The target is an NlpC/P60 domain-containing protein.

Target sequence: MIEVNDLIGTPYKDHGRDKGGYDCYGLCIEVARRAGYRLDDVYYEDHSVHLSRLHAPTLNVHKIDAPKEGALLEMETHTEAGTELHIGVCLNETEFIHMTRLGCRVNRIGTFKVRGIYGIDTRL

Starting minibinder: GYKMKESEKEDYEKLRKVLFKKLKEYYGKKLSEKEIEEISEKVANFIIPEFVKDASPYDVVLIMMDDLGLLPR

All structures here are predicted, and every binding outcome is computed from them rather than measured.

Carrying L71I, the binder is predicted to bind better than the starting design. Binder Leu71 sits in a loop near the C terminus and rests against target Thr111, whereas Ile71 only grazes target Gly110 and Thr111. Elsewhere, binder Asp54 gains a salt bridge to target Arg101, while binder Asp59 loses its contact with target Thr77 and its hydrogen bond to the target's His78 backbone. These mixed changes don't clearly explain the gain. L71I is carried forward.

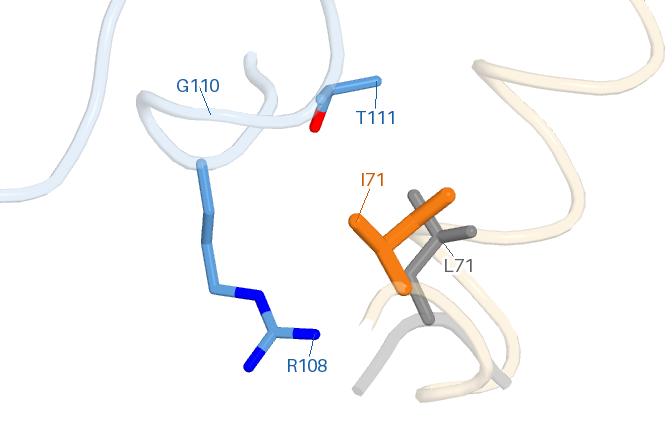
L71I beside target Arg108, Gly110 and Thr111, with the old side chain in gray, the new one in orange and target residues in blue. These views use one predicted model apiece and draw its polar contacts as dashes; the discussion ignores those that don't recur across predictions.

The next variant pairs Y58H with L62H, and predicted binding falls far below that of the best design so far. Both swaps are in binder helix 3. Tyr58 lies against target Thr79 and Glu80, while His58 meets target His78. At binder position 62, histidine keeps leucine's contact with target Phe112 and adds a hydrogen bond to the target's Thr111 backbone. A polar ring may be a poorer partner for phenylalanine, but the two swaps can't be separated here.

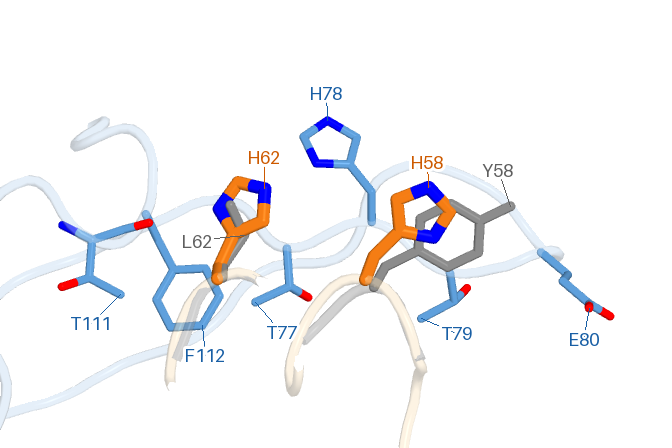
Y58H and L62H with target Thr77, His78, Thr79, Glu80, Thr111 and Phe112.

For F51K, the computed call on binding is unfavorable. Binder Phe51 is a loop residue with no persistent target contact, and Lys51 only brushes target Leu102. The losses are elsewhere: binder Asp54, Val60 and Ile63 let go of target Arg101, Leu102 and His98, respectively. The phenylalanine may help hold the binder in a shape that presents those residues.

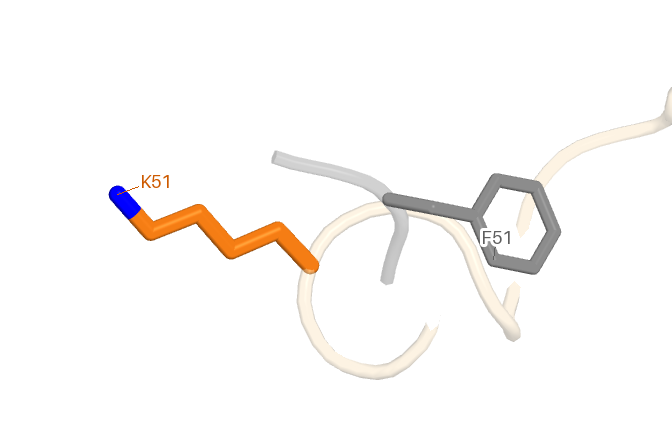
F51K, with no target residue near enough to draw.

With A55E and I63E together, the binder is expected to bind far worse than the best design so far. Binder Ala55, in a loop, touches target Arg101, and Ile63 in binder helix 3 nestles among target His98, Thr100, Arg105 and Phe112. The variant has no reliable bound model, so its contacts are unknown. Glutamates near arginines look attractive, but burying a charge can cost more than a salt bridge returns. Either swap could be responsible.

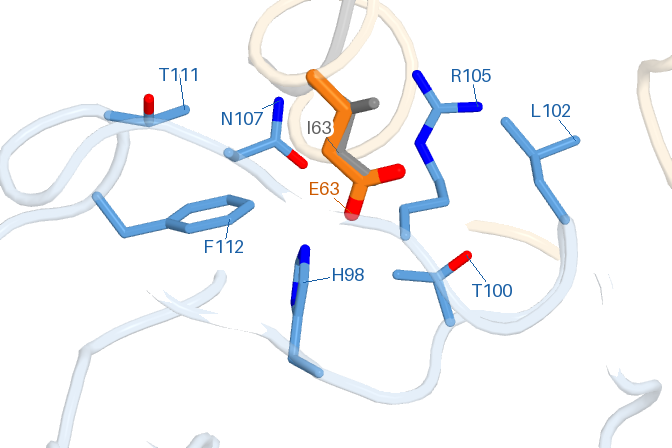
I63E among target His98, Thr100, Leu102, Arg105, Asn107, Thr111 and Phe112.

The swap is now D66W, and predicted binding worsens sharply. From binder helix 3, Asp66 hydrogen-bonds to target Asn107, Thr111 and the Arg108 backbone, and forms a salt bridge with that same arginine. Tryptophan is much larger and has neither the charge nor the acceptor oxygens for this network, which may be why the variant can't be placed on the target with confidence.

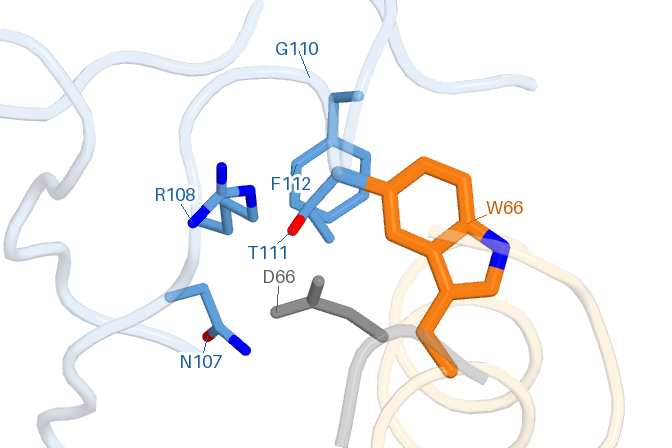
D66W with target Asn107, Arg108, Gly110, Thr111 and Phe112.

D54F and I63E are evaluated together, and the prediction is strongly unfavorable. Phenylalanine removes the charge that binder loop residue Asp54 uses to pair with target Arg101. Glutamate again puts a charge where binder Ile63 fits against target His98, Thr100, Arg105 and Phe112. No dependable complex emerges. I63E is a suspect, having appeared in both such pairs, but neither isolates it.

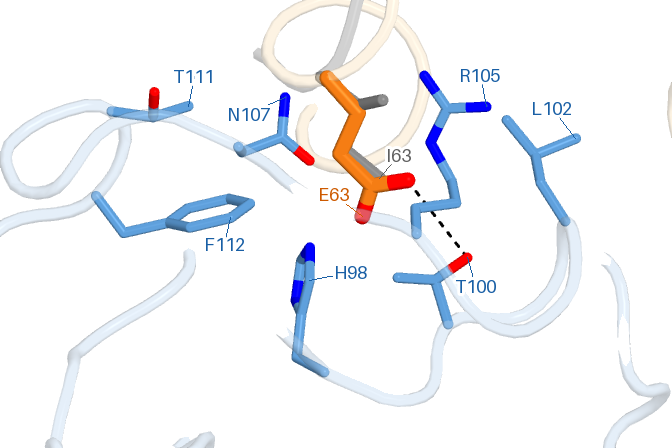
I63E with target His98, Thr100, Leu102, Arg105, Asn107, Thr111 and Phe112.

Carrying L15I and F46K, the binder is modelled as binding better than the best design so far. Position 15 is in binder helix 1 and position 46 in helix 2, and neither holds a steady target contact before or after. Yet binder Lys14 gains a salt bridge to target Glu80, binder Val52 reaches target Leu102, and binder Tyr58 trades target Thr79 for Thr77. The bridge from binder Asp54 to target Arg101 is lost. The effect is presumably indirect, perhaps through how the helices settle, and neither swap can be credited alone. Both are carried forward with L71I.

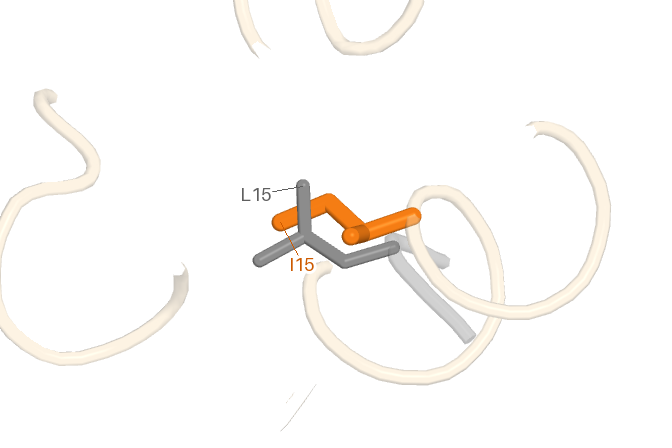
L15I, with no target residue close enough to show.

Next come S56L and D66N, and computed binding drops steeply, leaving no trustworthy bound arrangement. Ser56, in a binder loop, hydrogen-bonds to the backbone of target His78, which a leucine side chain cannot do. Asparagine at binder position 66 keeps aspartate's size and some of its hydrogen bonding ability, but cannot form the salt bridge to target Arg108. Either loss could matter.

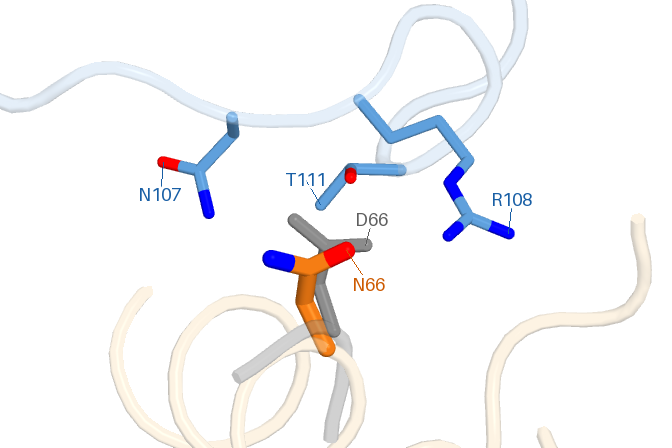
D66N beside target Asn107, Arg108 and Thr111.

For I71L, which restores the starting residue in that loop, the predicted effect is strongly unfavorable. Binder Ile71 skims target Arg108, Gly110 and Thr111, while Leu71 sits more firmly on Thr111. Binder Asp67 gains a hydrogen bond to target Asn107, but binder Val52 leaves target Leu102. Target Thr77 loses its contact with binder Tyr58, and its hydrogen bond with binder Asp59 gives way to simple packing. Isoleucine is thus preferred in both backgrounds despite touching the target less, possibly because it influences how the whole binder sits.

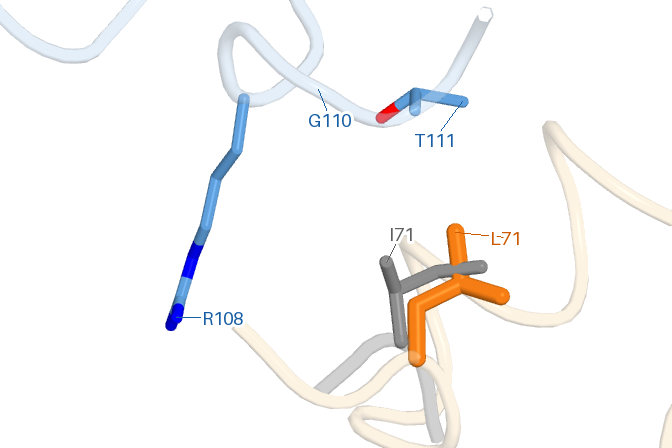
I71L next to target Arg108, Gly110 and Thr111.

With Y58F, the binder is predicted to bind far worse than the best design so far. Binder Tyr58 now lies against target Thr77 and His78 and hydrogen-bonds to the histidine. Phe58 keeps only the packing with that histidine. Binder Val52 and Leu62 also lose target Leu102 and Thr111, respectively, although binder Asp67 gains a hydrogen bond to target Asn107. Since the swap removes just a hydroxyl, that group appears to help anchor the ring.

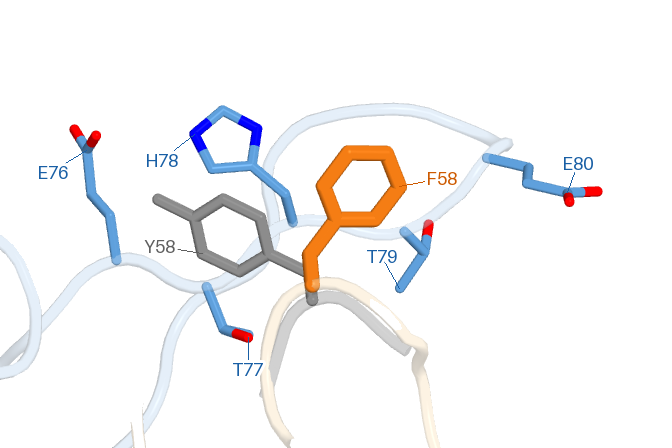
Y58F with target Glu76, Thr77, His78, Thr79 and Glu80.

The next swap is D54Y, and expected binding worsens greatly. In the best design so far, binder Asp54 makes only glancing contact with target Arg101. Tyr54 leans on that arginine, but binder Tyr58 loses target Thr77 and binder Leu62 loses target Thr111. The bulky ring may gain its loop contact at the expense of helix 3, or the negative charge may be useful even without a steady salt bridge.

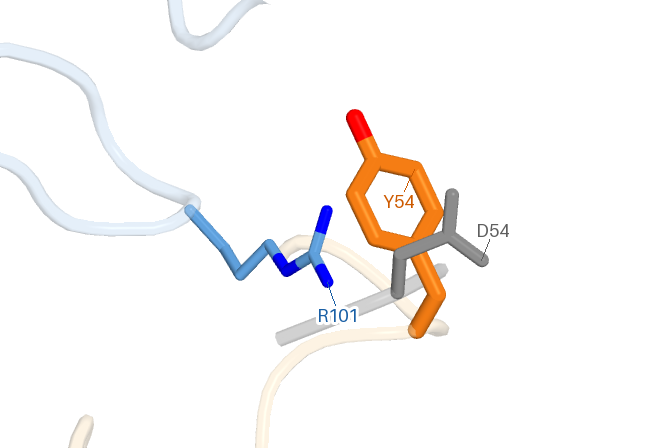
D54Y beside target Arg101.

D66A is assessed by itself, and the computed verdict is strongly unfavorable, with no convincing placement on the target. Alanine cannot make binder Asp66's polar contacts with target Asn107, Arg108 and Thr111. A small residue fares badly here just as tryptophan does, which points to the missing network more than to crowding.

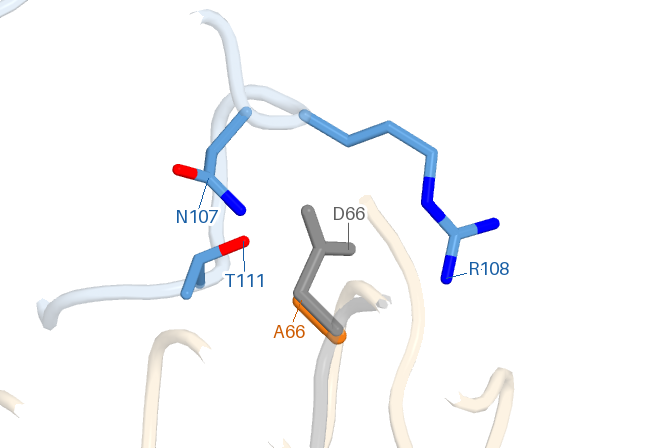
D66A laid onto the earlier design's pose, with target Asn107, Arg108 and Thr111.

Carrying L62I, the binder is expected to bind much worse than the best design so far. Both side chains at this helix 3 position contact target Thr111 and Phe112, and binder Ile71 even settles onto target Thr111, so the contacts don't explain the result. Isoleucine branches closer to the backbone and is generally less comfortable in a helix than leucine, which might contribute.

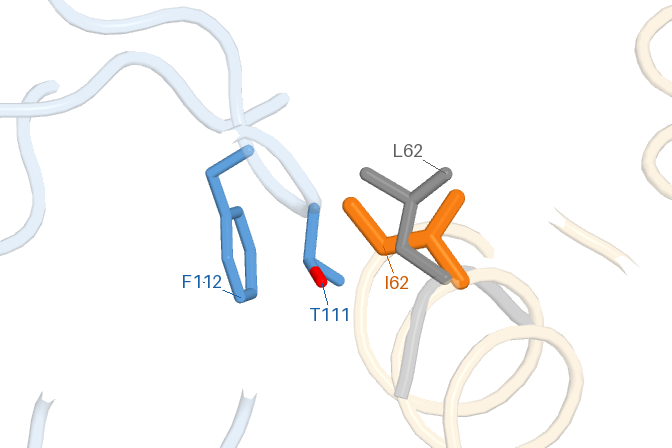
L62I against target Thr111 and Phe112.

This time D54F stands alone, and predicted binding falls a long way. Binder Asp54 only brushes target Arg101, yet with phenylalanine there the complex is too uncertain to read. Both aromatic replacements therefore do badly, suggesting that this loop position suits a small or acidic residue for reasons its light contact doesn't reveal.

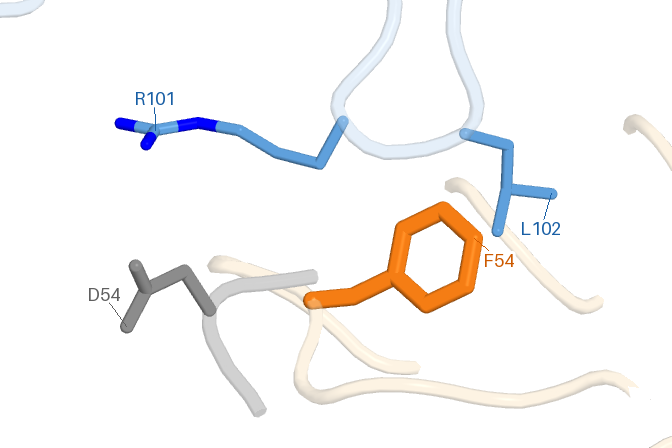
D54F laid onto the earlier design's pose, with target Arg101 and Leu102.

For D59Y with D66Q, the modelled effect on binding is strongly unfavorable. In binder helix 3, Asp59 hydrogen-bonds to target Thr77 and touches target Phe112, a space where tyrosine may be too large. Glutamine at binder position 66 is longer than aspartate and offers no charge to target Arg108. There is no reliable complex to inspect, and the share of each swap is unknown.

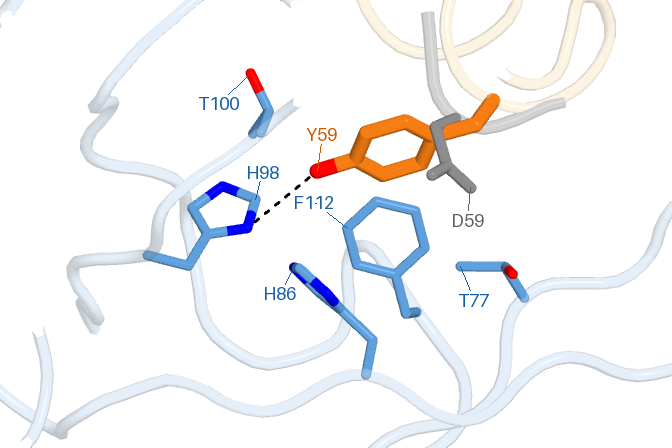
D59Y among target Thr77, His86, His98, Thr100 and Phe112.

With I63D alone, the binder is predicted to bind far worse than the best design so far, and it finds no well-defined position on the target. Binder Ile63 supplies a hydrophobic surface to target His98, Thr100, Arg105 and Phe112. Aspartate would cover less of that patch and have to shed water to enter it. The nearby arginine apparently doesn't compensate, in keeping with both variants containing I63E.

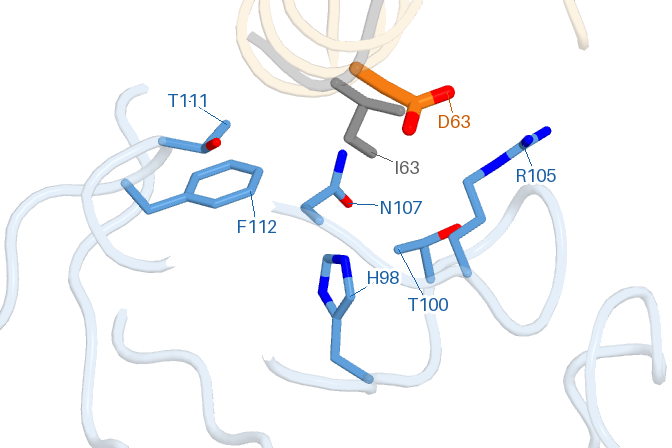
I63D with target His98, Thr100, Arg105, Asn107, Thr111 and Phe112.

Here the swaps are K14Q and Y58N, and computed binding is much poorer. Gln14 in binder helix 1 loses lysine's salt bridge to target Glu80. Binder Asn58 still touches target His78, but lacks tyrosine's hydrogen bond to it and the contact with target Thr77. Binder Asp59 also stops hydrogen-bonding to that threonine, and binder Leu62 leaves target Thr111. Both swaps remove interactions, so the value of the salt bridge alone stays open.

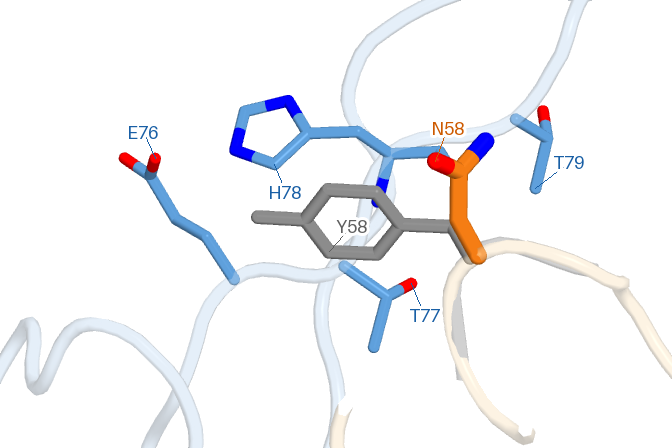
Y58N beside target Glu76, Thr77, His78 and Thr79.

Y58H is evaluated on its own, and the prediction is unfavorable. Binder His58 stays against target His78 but gives up the hydrogen bond and the contact with target Thr77. Binder Asp59 now merely touches that threonine, and binder Leu62 loses target Thr111. The setback is smaller than with phenylalanine, so a polar ring may be a partial substitute for tyrosine, though without its reach.

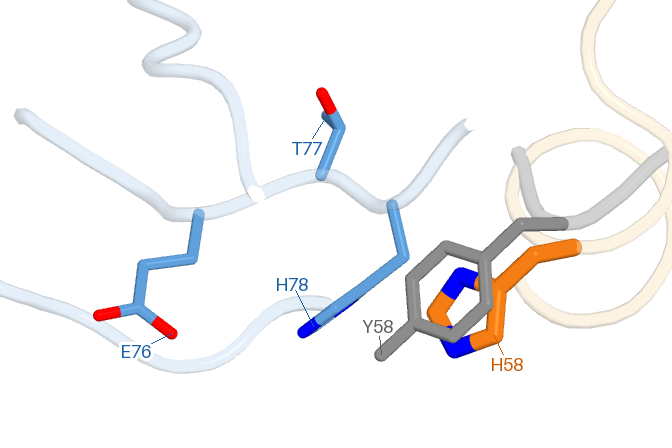
Y58H with target Glu76, Thr77 and His78.

Carrying D54N and V60D, the binder is expected to bind far worse than the best design so far, with no credible bound model. Val60 in binder helix 3 makes a hydrophobic contact with target Leu102, for which aspartate is a poor match. Asn54 removes the binder's charge near target Arg101. The mismatch with leucine is a plausible cause, but it isn't tested separately.

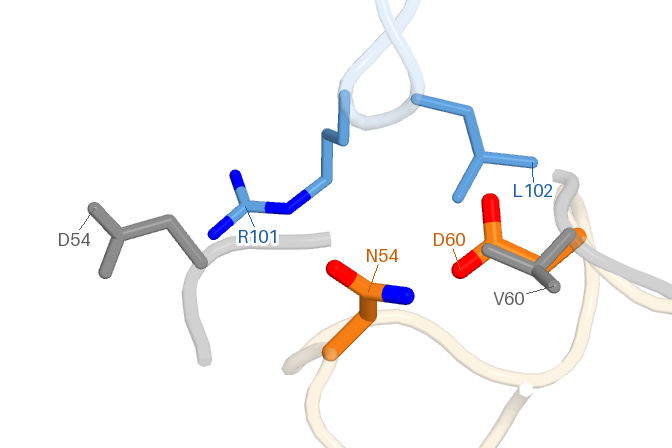
V60D and D54N near target Arg101 and Leu102.

The best design overall carries L15I, F46K and L71I. It is predicted to bind far better than the start, and its interface is modelled with confidence.

Final sequence: GYKMKESEKEDYEKIRKVLFKKLKEYYGKKLSEKEIEEISEKVANKIIPEFVKDASPYDVVLIMMDDLGLIPR

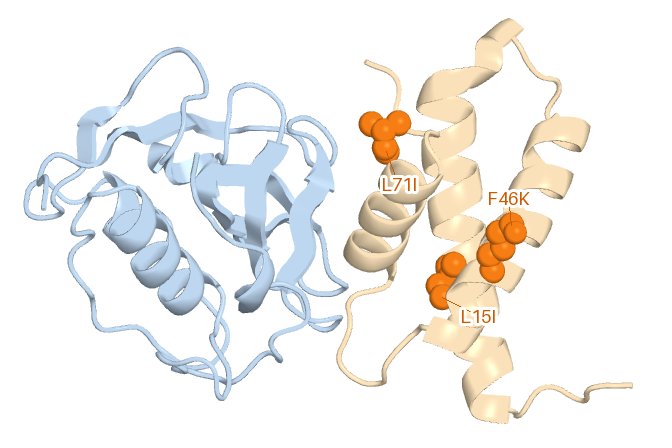
The whole final complex, with the target in pale blue, the binder in pale orange and side chains that differ from the start as orange spheres.

The predictions favor a binder that meets this target mainly through helix 3. They favor aspartate at binder position 66 for the polar network with target Asn107, Arg108 and Thr111, and hydrophobic isoleucine at 63 for the patch formed by target His98, Thr100, Arg105 and Phe112. Binder position 58 does best as tyrosine, hydroxyl included, against target Thr77 and His78, and position 62 as leucine against target Thr111 and Phe112.

Around that core, the favored model pairs binder Val52 and Val60 with target Leu102, binder Ser56 and Asp59 with target His78 and Thr77, and binder Lys14 and Asp67 with the opposite charges of target Glu80 and Arg105, though none of these is tested alone. The predictions also prefer binder Ile71, Asp54 and Phe51, along with the Ile15 and Lys46 pair, despite little or no direct contact. They argue against an acidic residue at binder position 63, aromatic rings at 54 and giving up the carboxylate at 66, and against assuming that a conservative swap such as Y58F or L62I is harmless.